# Side chains at the interface of a YcnE minibinder

On the putative monooxygenase YcnE, the binder covered a helical surface of mixed hydrophobic and polar residues, together with the edge of a neighboring strand.

Target sequence: MVTLIARLPIVEGRMDEALAAFKALMPEVAKEEGTVLYSLNVEKGNPNTLVVVEQYRDKESLKFHSSTPYLKEFFEKSASFTSGKTEIVIMEEISGV

Starting minibinder, 91 residues: SEEAVKAEEKELYEMVDQPLNTLGELAAVLIKLAILAFDYPQKERAERVIKRMNEKNPKSRVELKGNTLSLFVLRGGKFIEVMSITNKANQ

Backbone model:
């Protein structure tokens, strides 16, 4: 499986906008057969940093997710509530339960 | 497989040959570049696609440096880094 960690720094005072954008996105992501995990988290000790932990069955599943209109819309909205770059780390799962 | 690599490369050329006007479109290209560069891996092919993308899209810039792809967009006369994808599997 392919694992992604995405870190989004949020403009102070705009967390509600960020959470609303994820609330619109995540039900659509939940319908994706190849998306095994899509977990939204706040970084402990850094309340303005959102972290998404994502897992896809294979590279084709990641490509599907990345091409959807609702993800493109999310990134477009993100310009208004992010305070810096979105950082993504891509890795391959060695083992999971 | 070489056929899968060629198909991915062809799709990327088709994407970057069209106007890329939104952060969503740019992000989609960056993720596909990361798959080509890091998962296949085909960094030289990804670099050729990047060169073409940067030539055709003057309001954005993509860079591949080592294990990091970076996306910059032109804002206020400056290129601002808005997204990066780093491959950690090959530390």
């Amino acid at each position: 499986m392919v694992t992604l960690i995405a870190r989004l720094p949020i403009v102070e005072g705009r967390m509600d906008e960020a959470l609303a954008a994820f609330k619109a996105l995540m039900p659509e992501v939940a319908k994706e057969e190849g998306t095994v995990l899509y977990s939204l988290n706040v970084e402990k000790g850094n309340p303005n940093t959102l972290v998404v932990v994502e897992q896809y069955r294979d590279k084709e599943s990641l490509k599907f997710h990345s091409s959807t209109p609702y993800l493109k819309e999310f990134f477009e909205k993100s310009a208004s509530f992010t305070s810096g770059k979105t950082e993504i780390v891509i890795m391959e799962e060695i083992s999971g339960v | 497989s070489e056929e899968a690599v060629k198909a991915e490369e062809k799709e990327l050329y088709e994407m970057v040959d069209q106007p890329l006007n939104t952060l969503g479109e740019l992000a989609a290209v960056l993720i596909k570049l990361a798959i080509l560069a890091f998962d296949y891996p085909q960094k030289e092919r990804a670099e050729r696609v990047i060169k073409r993308m940067n030539e055709k899209n003057p309001k954005s810039r993509v860079e591949l440096k080592g294990n990091t792809l970076s996306l910059f967009v032109l804002r206020g006369g400056k290129f601002i880094e808005v997204m990066s994808i780093t491959n950690k599997a090959n530390q």

The binder's helix 2 lay along the target's helical surface, from K59 and K63 to F75 and E76, while its strand 3 paired with the backbone of target T86, I88 and I90. All structures and binding changes were computed by a prediction model, and none was measured in the lab. Each candidate was made from the best design so far, called the parent, and compared with it.

## The paired strands and the helices beside them

The first candidate combined S84H and N87M in strand 3 and was predicted to leave binding about the same. Histidine kept the serine's backbone hydrogen bonds and added packing against target E87, while methionine settled against target I90. The binder's K88, however, lost its hold on target V89 and I90, so gains and losses may have canceled. The parent was retained.

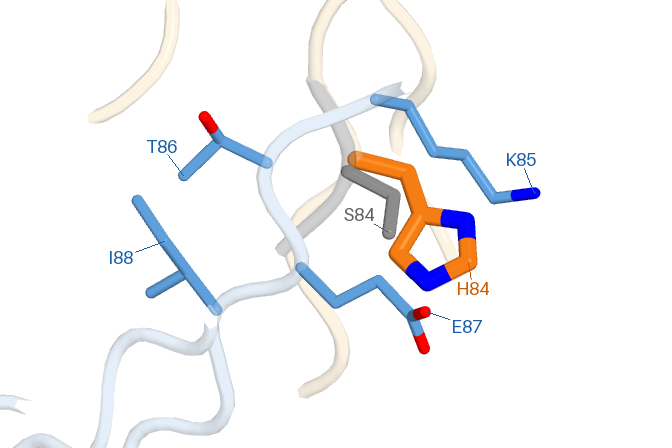
S84H is shown near target K85, T86, E87 and I88, with the old side chain gray, the new one orange and target residues blue. The close-ups each come from a single predicted structure, whose polar contacts are dashed; the discussion ignores those that don't recur across predictions.

I31V, in helix 2, was predicted to be harmless but no help. Valine is one carbon smaller than isoleucine, yet it still reached target L62 and S66, which suggests that the extra carbon contributed little.

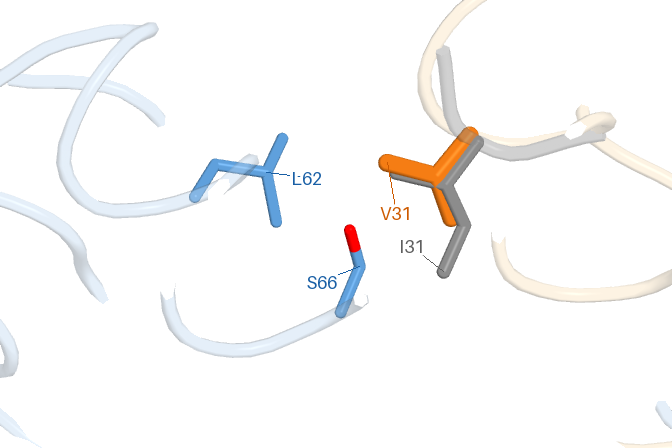
I31V is shown beside target L62 and S66.

I85Y, in strand 3, was computed to be unfavorable. Tyrosine met target I88 and I90 as isoleucine had, but the binder's I31 lost contact with target L62, and its I35 with target K59. The larger ring may have disturbed the way helix 2 sat beside the paired strands.

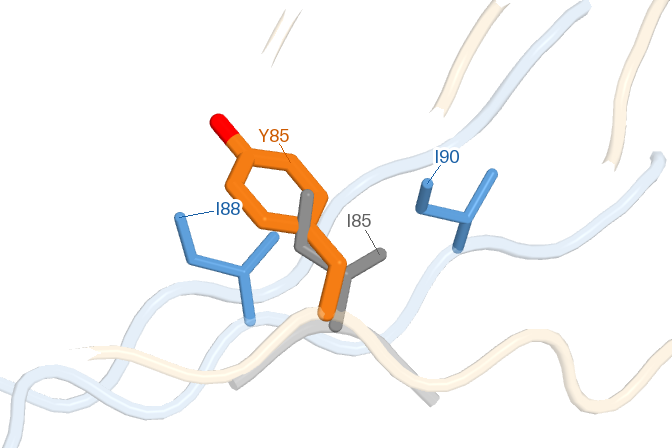
I85Y appears with target I88 and I90.

Together, V82D, M83Y and T86M in strand 3 were predicted to impair binding. The backbone hydrogen bonds at binder positions 82 and 86 survived. Tyrosine kept the methionine's contact with target F75, traded target I88 for T86 and formed a hydrogen bond to target S78. Meanwhile, the binder's I31 gained contact with F75 and its L23 lost it. This rearrangement could have been costly, as could aspartate's poor fit to strands, but no mutation was tested alone.

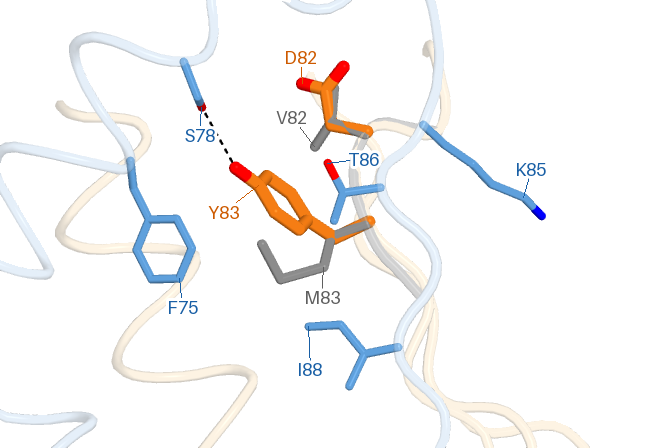
M83Y and V82D are drawn with target F75, S78, T86 and I88.

V49I, in helix 3, was computed to be neutral. Neither side chain made lasting contact with the target, and the shifts elsewhere in the interface brought no net benefit.

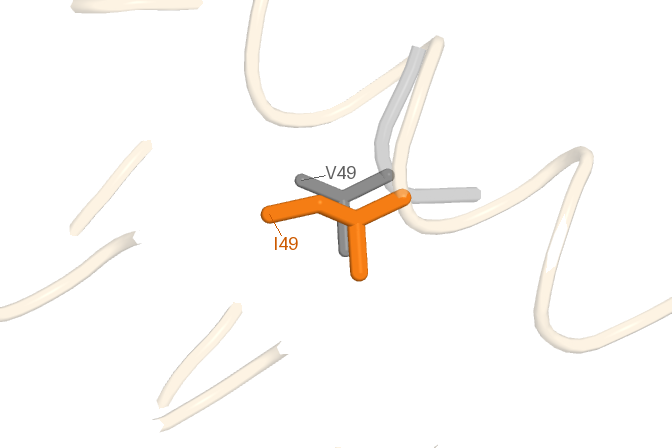
V49I is shown with no target residue close enough to draw.

## Helix 2 and the target's lysines

With I35M in helix 2, predicted binding hardly changed. Methionine covered the same target residues as isoleucine, K59, L62 and K63. A lysine has a hydrocarbon stem beneath its charged tip, so this patch could plausibly accommodate either nonpolar side chain.

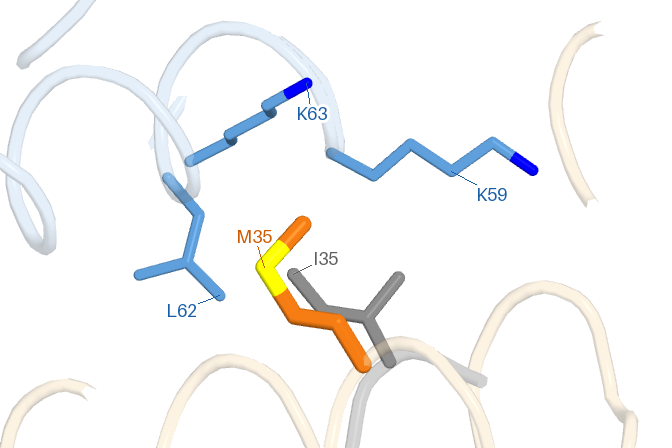
I35M is shown among target K59, L62 and K63.

The candidate carrying I35Y, F38R and K88L was level with the parent by the score. Tyrosine exchanged target K63 for I90, and leucine, in the loop after strand 3, added packing against target M91. Arginine replaced a phenylalanine that had only grazed target I90, and it put a positive charge near target K59, which lost its contacts with binder D39. Repulsion may have offset the added packing.

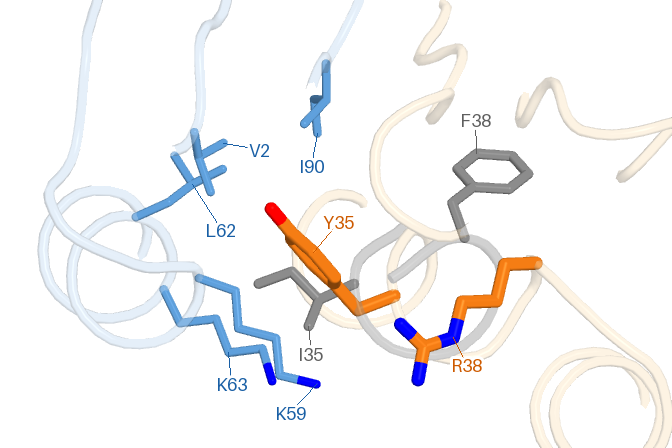
I35Y and F38R appear with target K59, L62, K63 and I90.

L23I, early in helix 2, was predicted to be harmless. Leucine had rested on target F75 and made a backbone hydrogen bond to target E76, whereas isoleucine only brushed that surface. The contacts did not explain why this loss was tolerated.

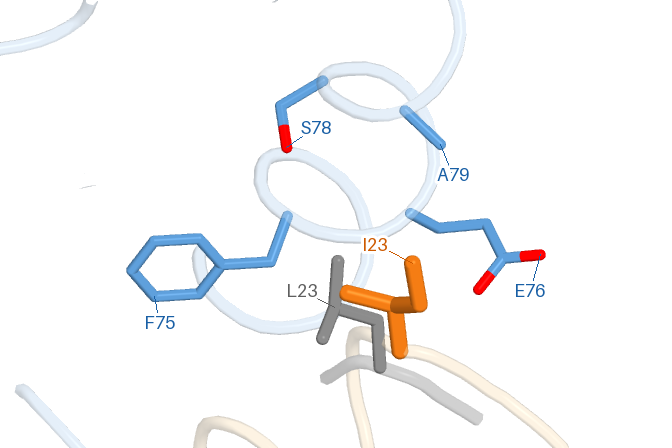
L23I is drawn near target F75, E76 and A79.

At the next position, G24W was computed to be neither favorable nor unfavorable. Glycine had scarcely reached the target, while tryptophan spread over target S66, S67, L71, K72 and F75. Covering more surface was therefore not enough, perhaps because fitting so large a ring carried its own cost.

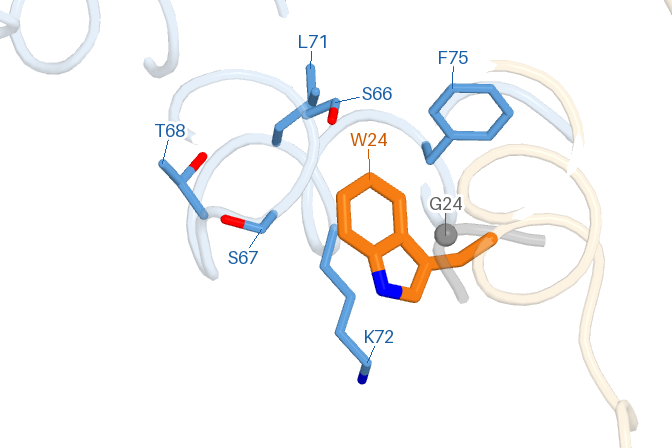
G24W is shown with target S66, S67, L71, K72 and F75.

E81D, in strand 3, made little difference to predicted binding. The shorter acid preserved both the packing and the salt bridge with target K85, suggesting that either length could serve. The starting design was still the parent.

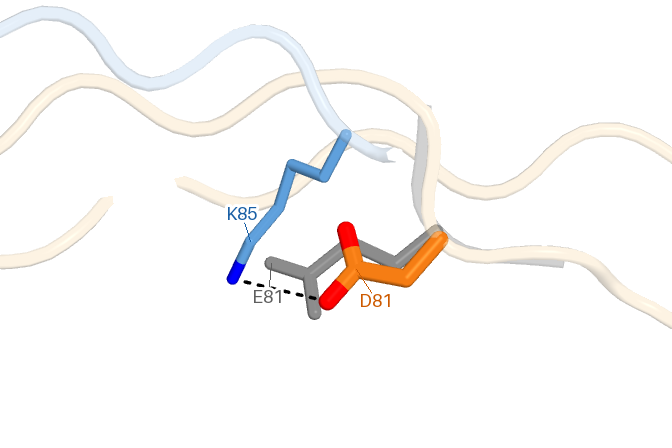
E81D appears beside target K85.

D39A, at the end of helix 2, was predicted to improve binding and gave the new parent. Aspartate had formed a salt bridge with target K59 but also sat near the negative charge of target E92. Alanine still packed against K59, with neither charge interaction. Relief from repulsion, or from the cost of stripping water off a carboxylate, may have outweighed the lost bridge. Packing also shifted along the helix, where binder L23 gained target A79 and binder I31 moved from target L62 to F75.

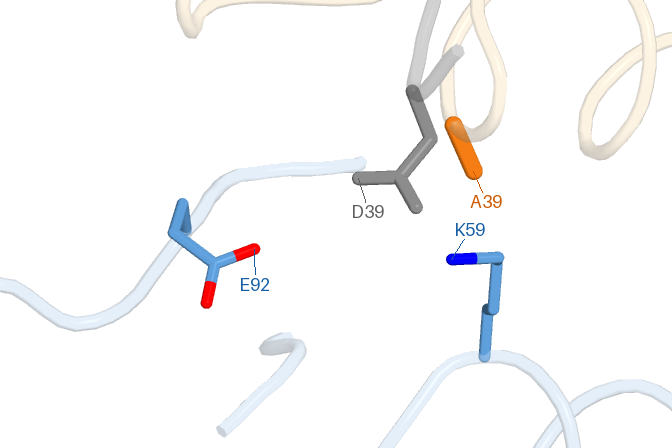
D39A is shown with target K59 and E92.

## Strand 3 and helix 1

S84K, T86F and N87M, all in strand 3, made a candidate that was far inferior to its parent by the score. The backbone pairing held, and phenylalanine added contact with target V89. Lysine gained a salt bridge to target E87 but lay close to the like charge of target K85, which lost its bridge to binder E81. That disruption was a plausible cause, although the effects of the three mutations could not be separated.

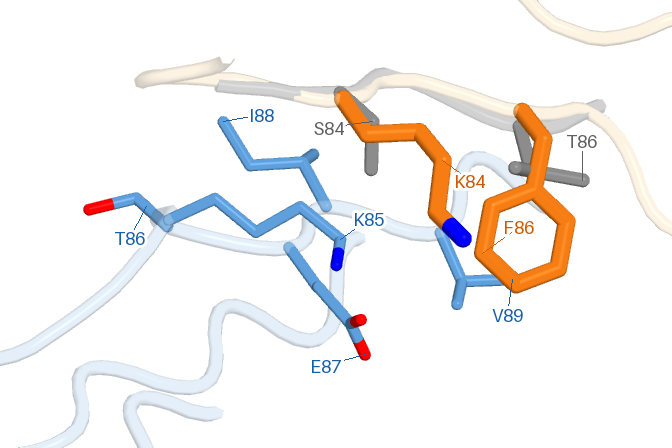
S84K and T86F are drawn along target K85, T86, E87, I88 and V89.

The combination of E8Y, G24N and S84T was expected to be a much weaker binder. In the parent, E8 in helix 1 formed a salt bridge with target K63, G24 lay at the fringe of the helical contact, and S84 paired with the target strand. The candidate could not be placed reliably on the target, so there were no new contacts to explain the result.

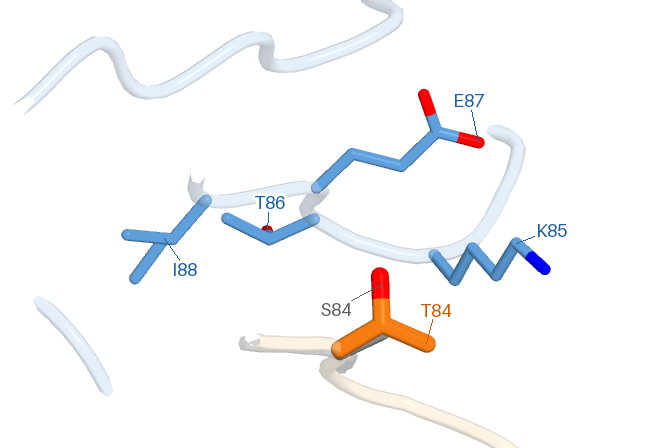
S84T is shown near target K85, T86, E87 and I88.

E11L in helix 1, paired with M83Q in strand 3, was predicted to be harmful. Leucine gave up the glutamate's salt bridge to target K63 and found no stable contact in its place. Glutamine lay against target I88, whereas methionine had lain against target F75. A polar amide may be a poor substitute for methionine beside an aromatic ring, but the missing salt bridge could also have been responsible.

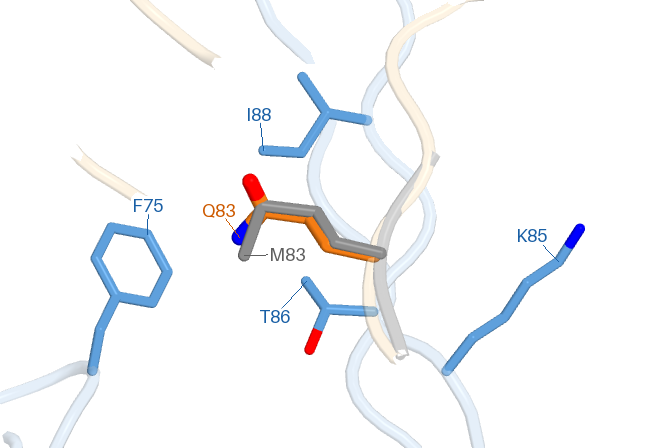
M83Q appears with target F75, K85, T86 and I88.

E8L, T22S and Y40F were jointly computed to be favorable, and all were carried forward. Leucine kept the packing against target K63 without the salt bridge. Serine, in the loop before helix 2, preserved the threonine's hydrogen bond to target E76, and phenylalanine rested on target K59 as tyrosine had.

Elsewhere, binder I31 regained target L62, and binder K32 left the like charge of target K63 and formed hydrogen bonds to target S66 and S67. The benefit may thus have been partly indirect, and it could not be assigned to any one mutation.

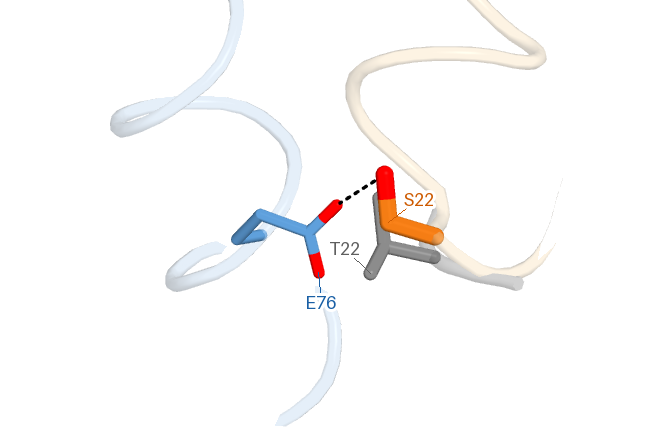
T22S is drawn beside target E76.

## Helix 2 and the binder's loops

A28I and A39L, both in helix 2, were predicted to be helpful together, and this candidate became the parent. Alanine at binder position 28 had only skimmed the surface, whereas isoleucine packed against target S66, L71 and K72. Leucine at 39 kept target K59 and extended to target V2. Binder A89 also gained a backbone hydrogen bond to target I90, though some other helix 2 contacts were lost. The larger aliphatic side chains probably filled space that alanine had left open, but neither was tested separately.

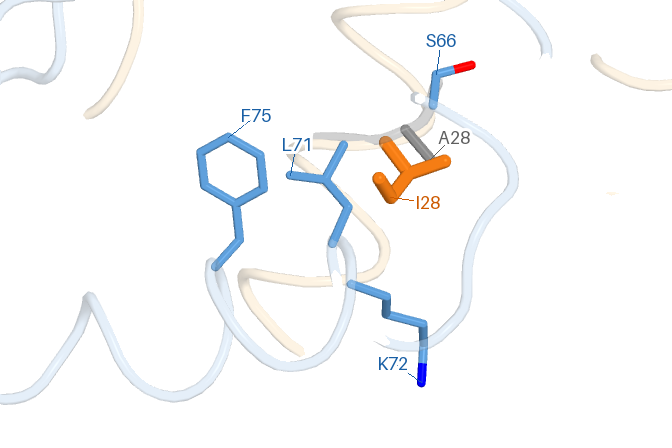
A28I is shown among target S66, L71, K72 and F75.

With S22T, P41G and R75E, the score showed no real change, and the parent was kept. Threonine made the same hydrogen bond and packing with target E76 as serine, consistent with either small hydroxyl residue suiting that site. Binder positions 41, in a loop, and 75, in strand 2, had no persistent target contact before or after.

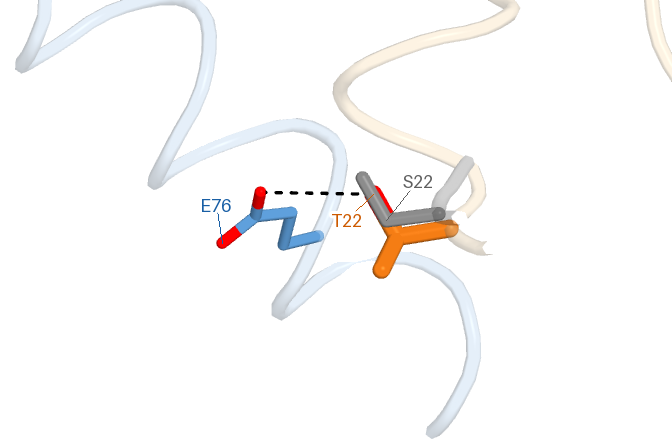
S22T appears next to target E76.

K88I, in the loop after strand 3, was computed to be neutral and was not carried forward. Isoleucine kept the lysine's packing against target V89 and its backbone hydrogen bond to target I90, although binder A89 lost its own bond to I90. The positive charge appeared dispensable here.

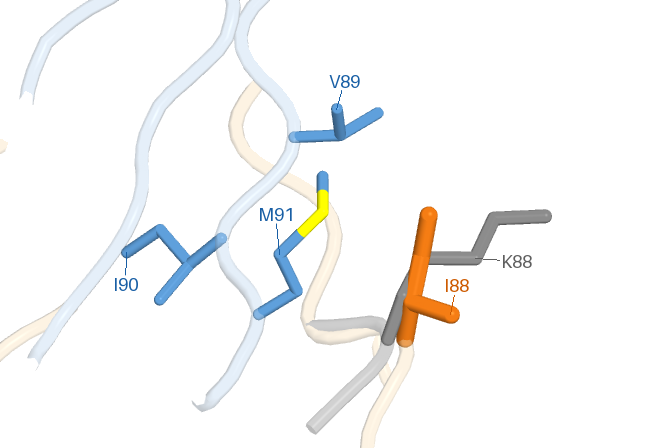
K88I is drawn with target V89, I90 and M91.

## The interface as a whole

The best design differed from the start by E8L, T22S, A28I, D39L and Y40F. It was expected to be a far stronger binder than the start, and its interface was predicted with confidence.

Final sequence: SEEAVKALEKELYEMVDQPLNSLGELAIVLIKLAILAFLFPQKERAERVIKRMNEKNPKSRVELKGNTLSLFVLRGGKFIEVMSITNKANQ

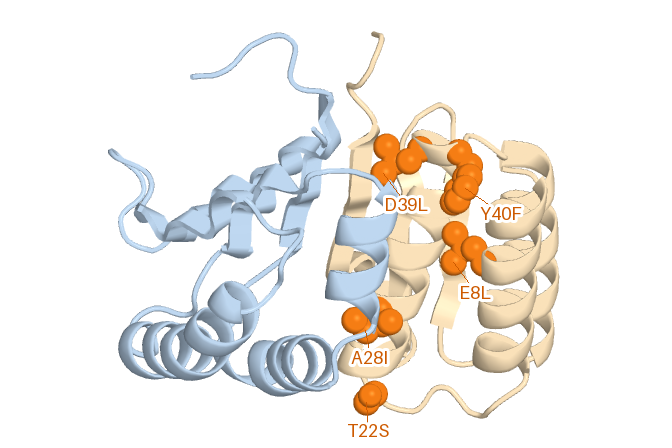
The whole final complex is shown with the target pale blue, the binder pale orange and the side chains that differ from the start as orange spheres.

Against the target's helices, the predictions favored a mostly nonpolar face on helix 2. The clearest single lesson came from binder position 39, near target K59 and E92, where alanine was preferred to aspartate despite the acid's salt bridge. Leucine there, together with isoleucine at 28, did better still. Binder positions 31 and 35 tolerated similar hydrophobic replacements, and 22 accepted serine or threonine opposite target E76. The best design also placed leucine at 8 and glutamate at 11 against target K63, and phenylalanine at 40 against target K59.

Along the target's strand, the favored designs kept backbone pairing through binder positions 82, 84, 86 and 88. They had an acid at 81 for target K85, methionine at 83 for target F75, serine at 84, and isoleucine at 85 for target I88 and I90. The predictions argued against tyrosine at binder position 85 and aspartate at 39. Less certainly, because those mutations came in groups, they also argued against making 83 more polar, putting a positive charge at 84, or adding charge and bulk at several strand positions at once.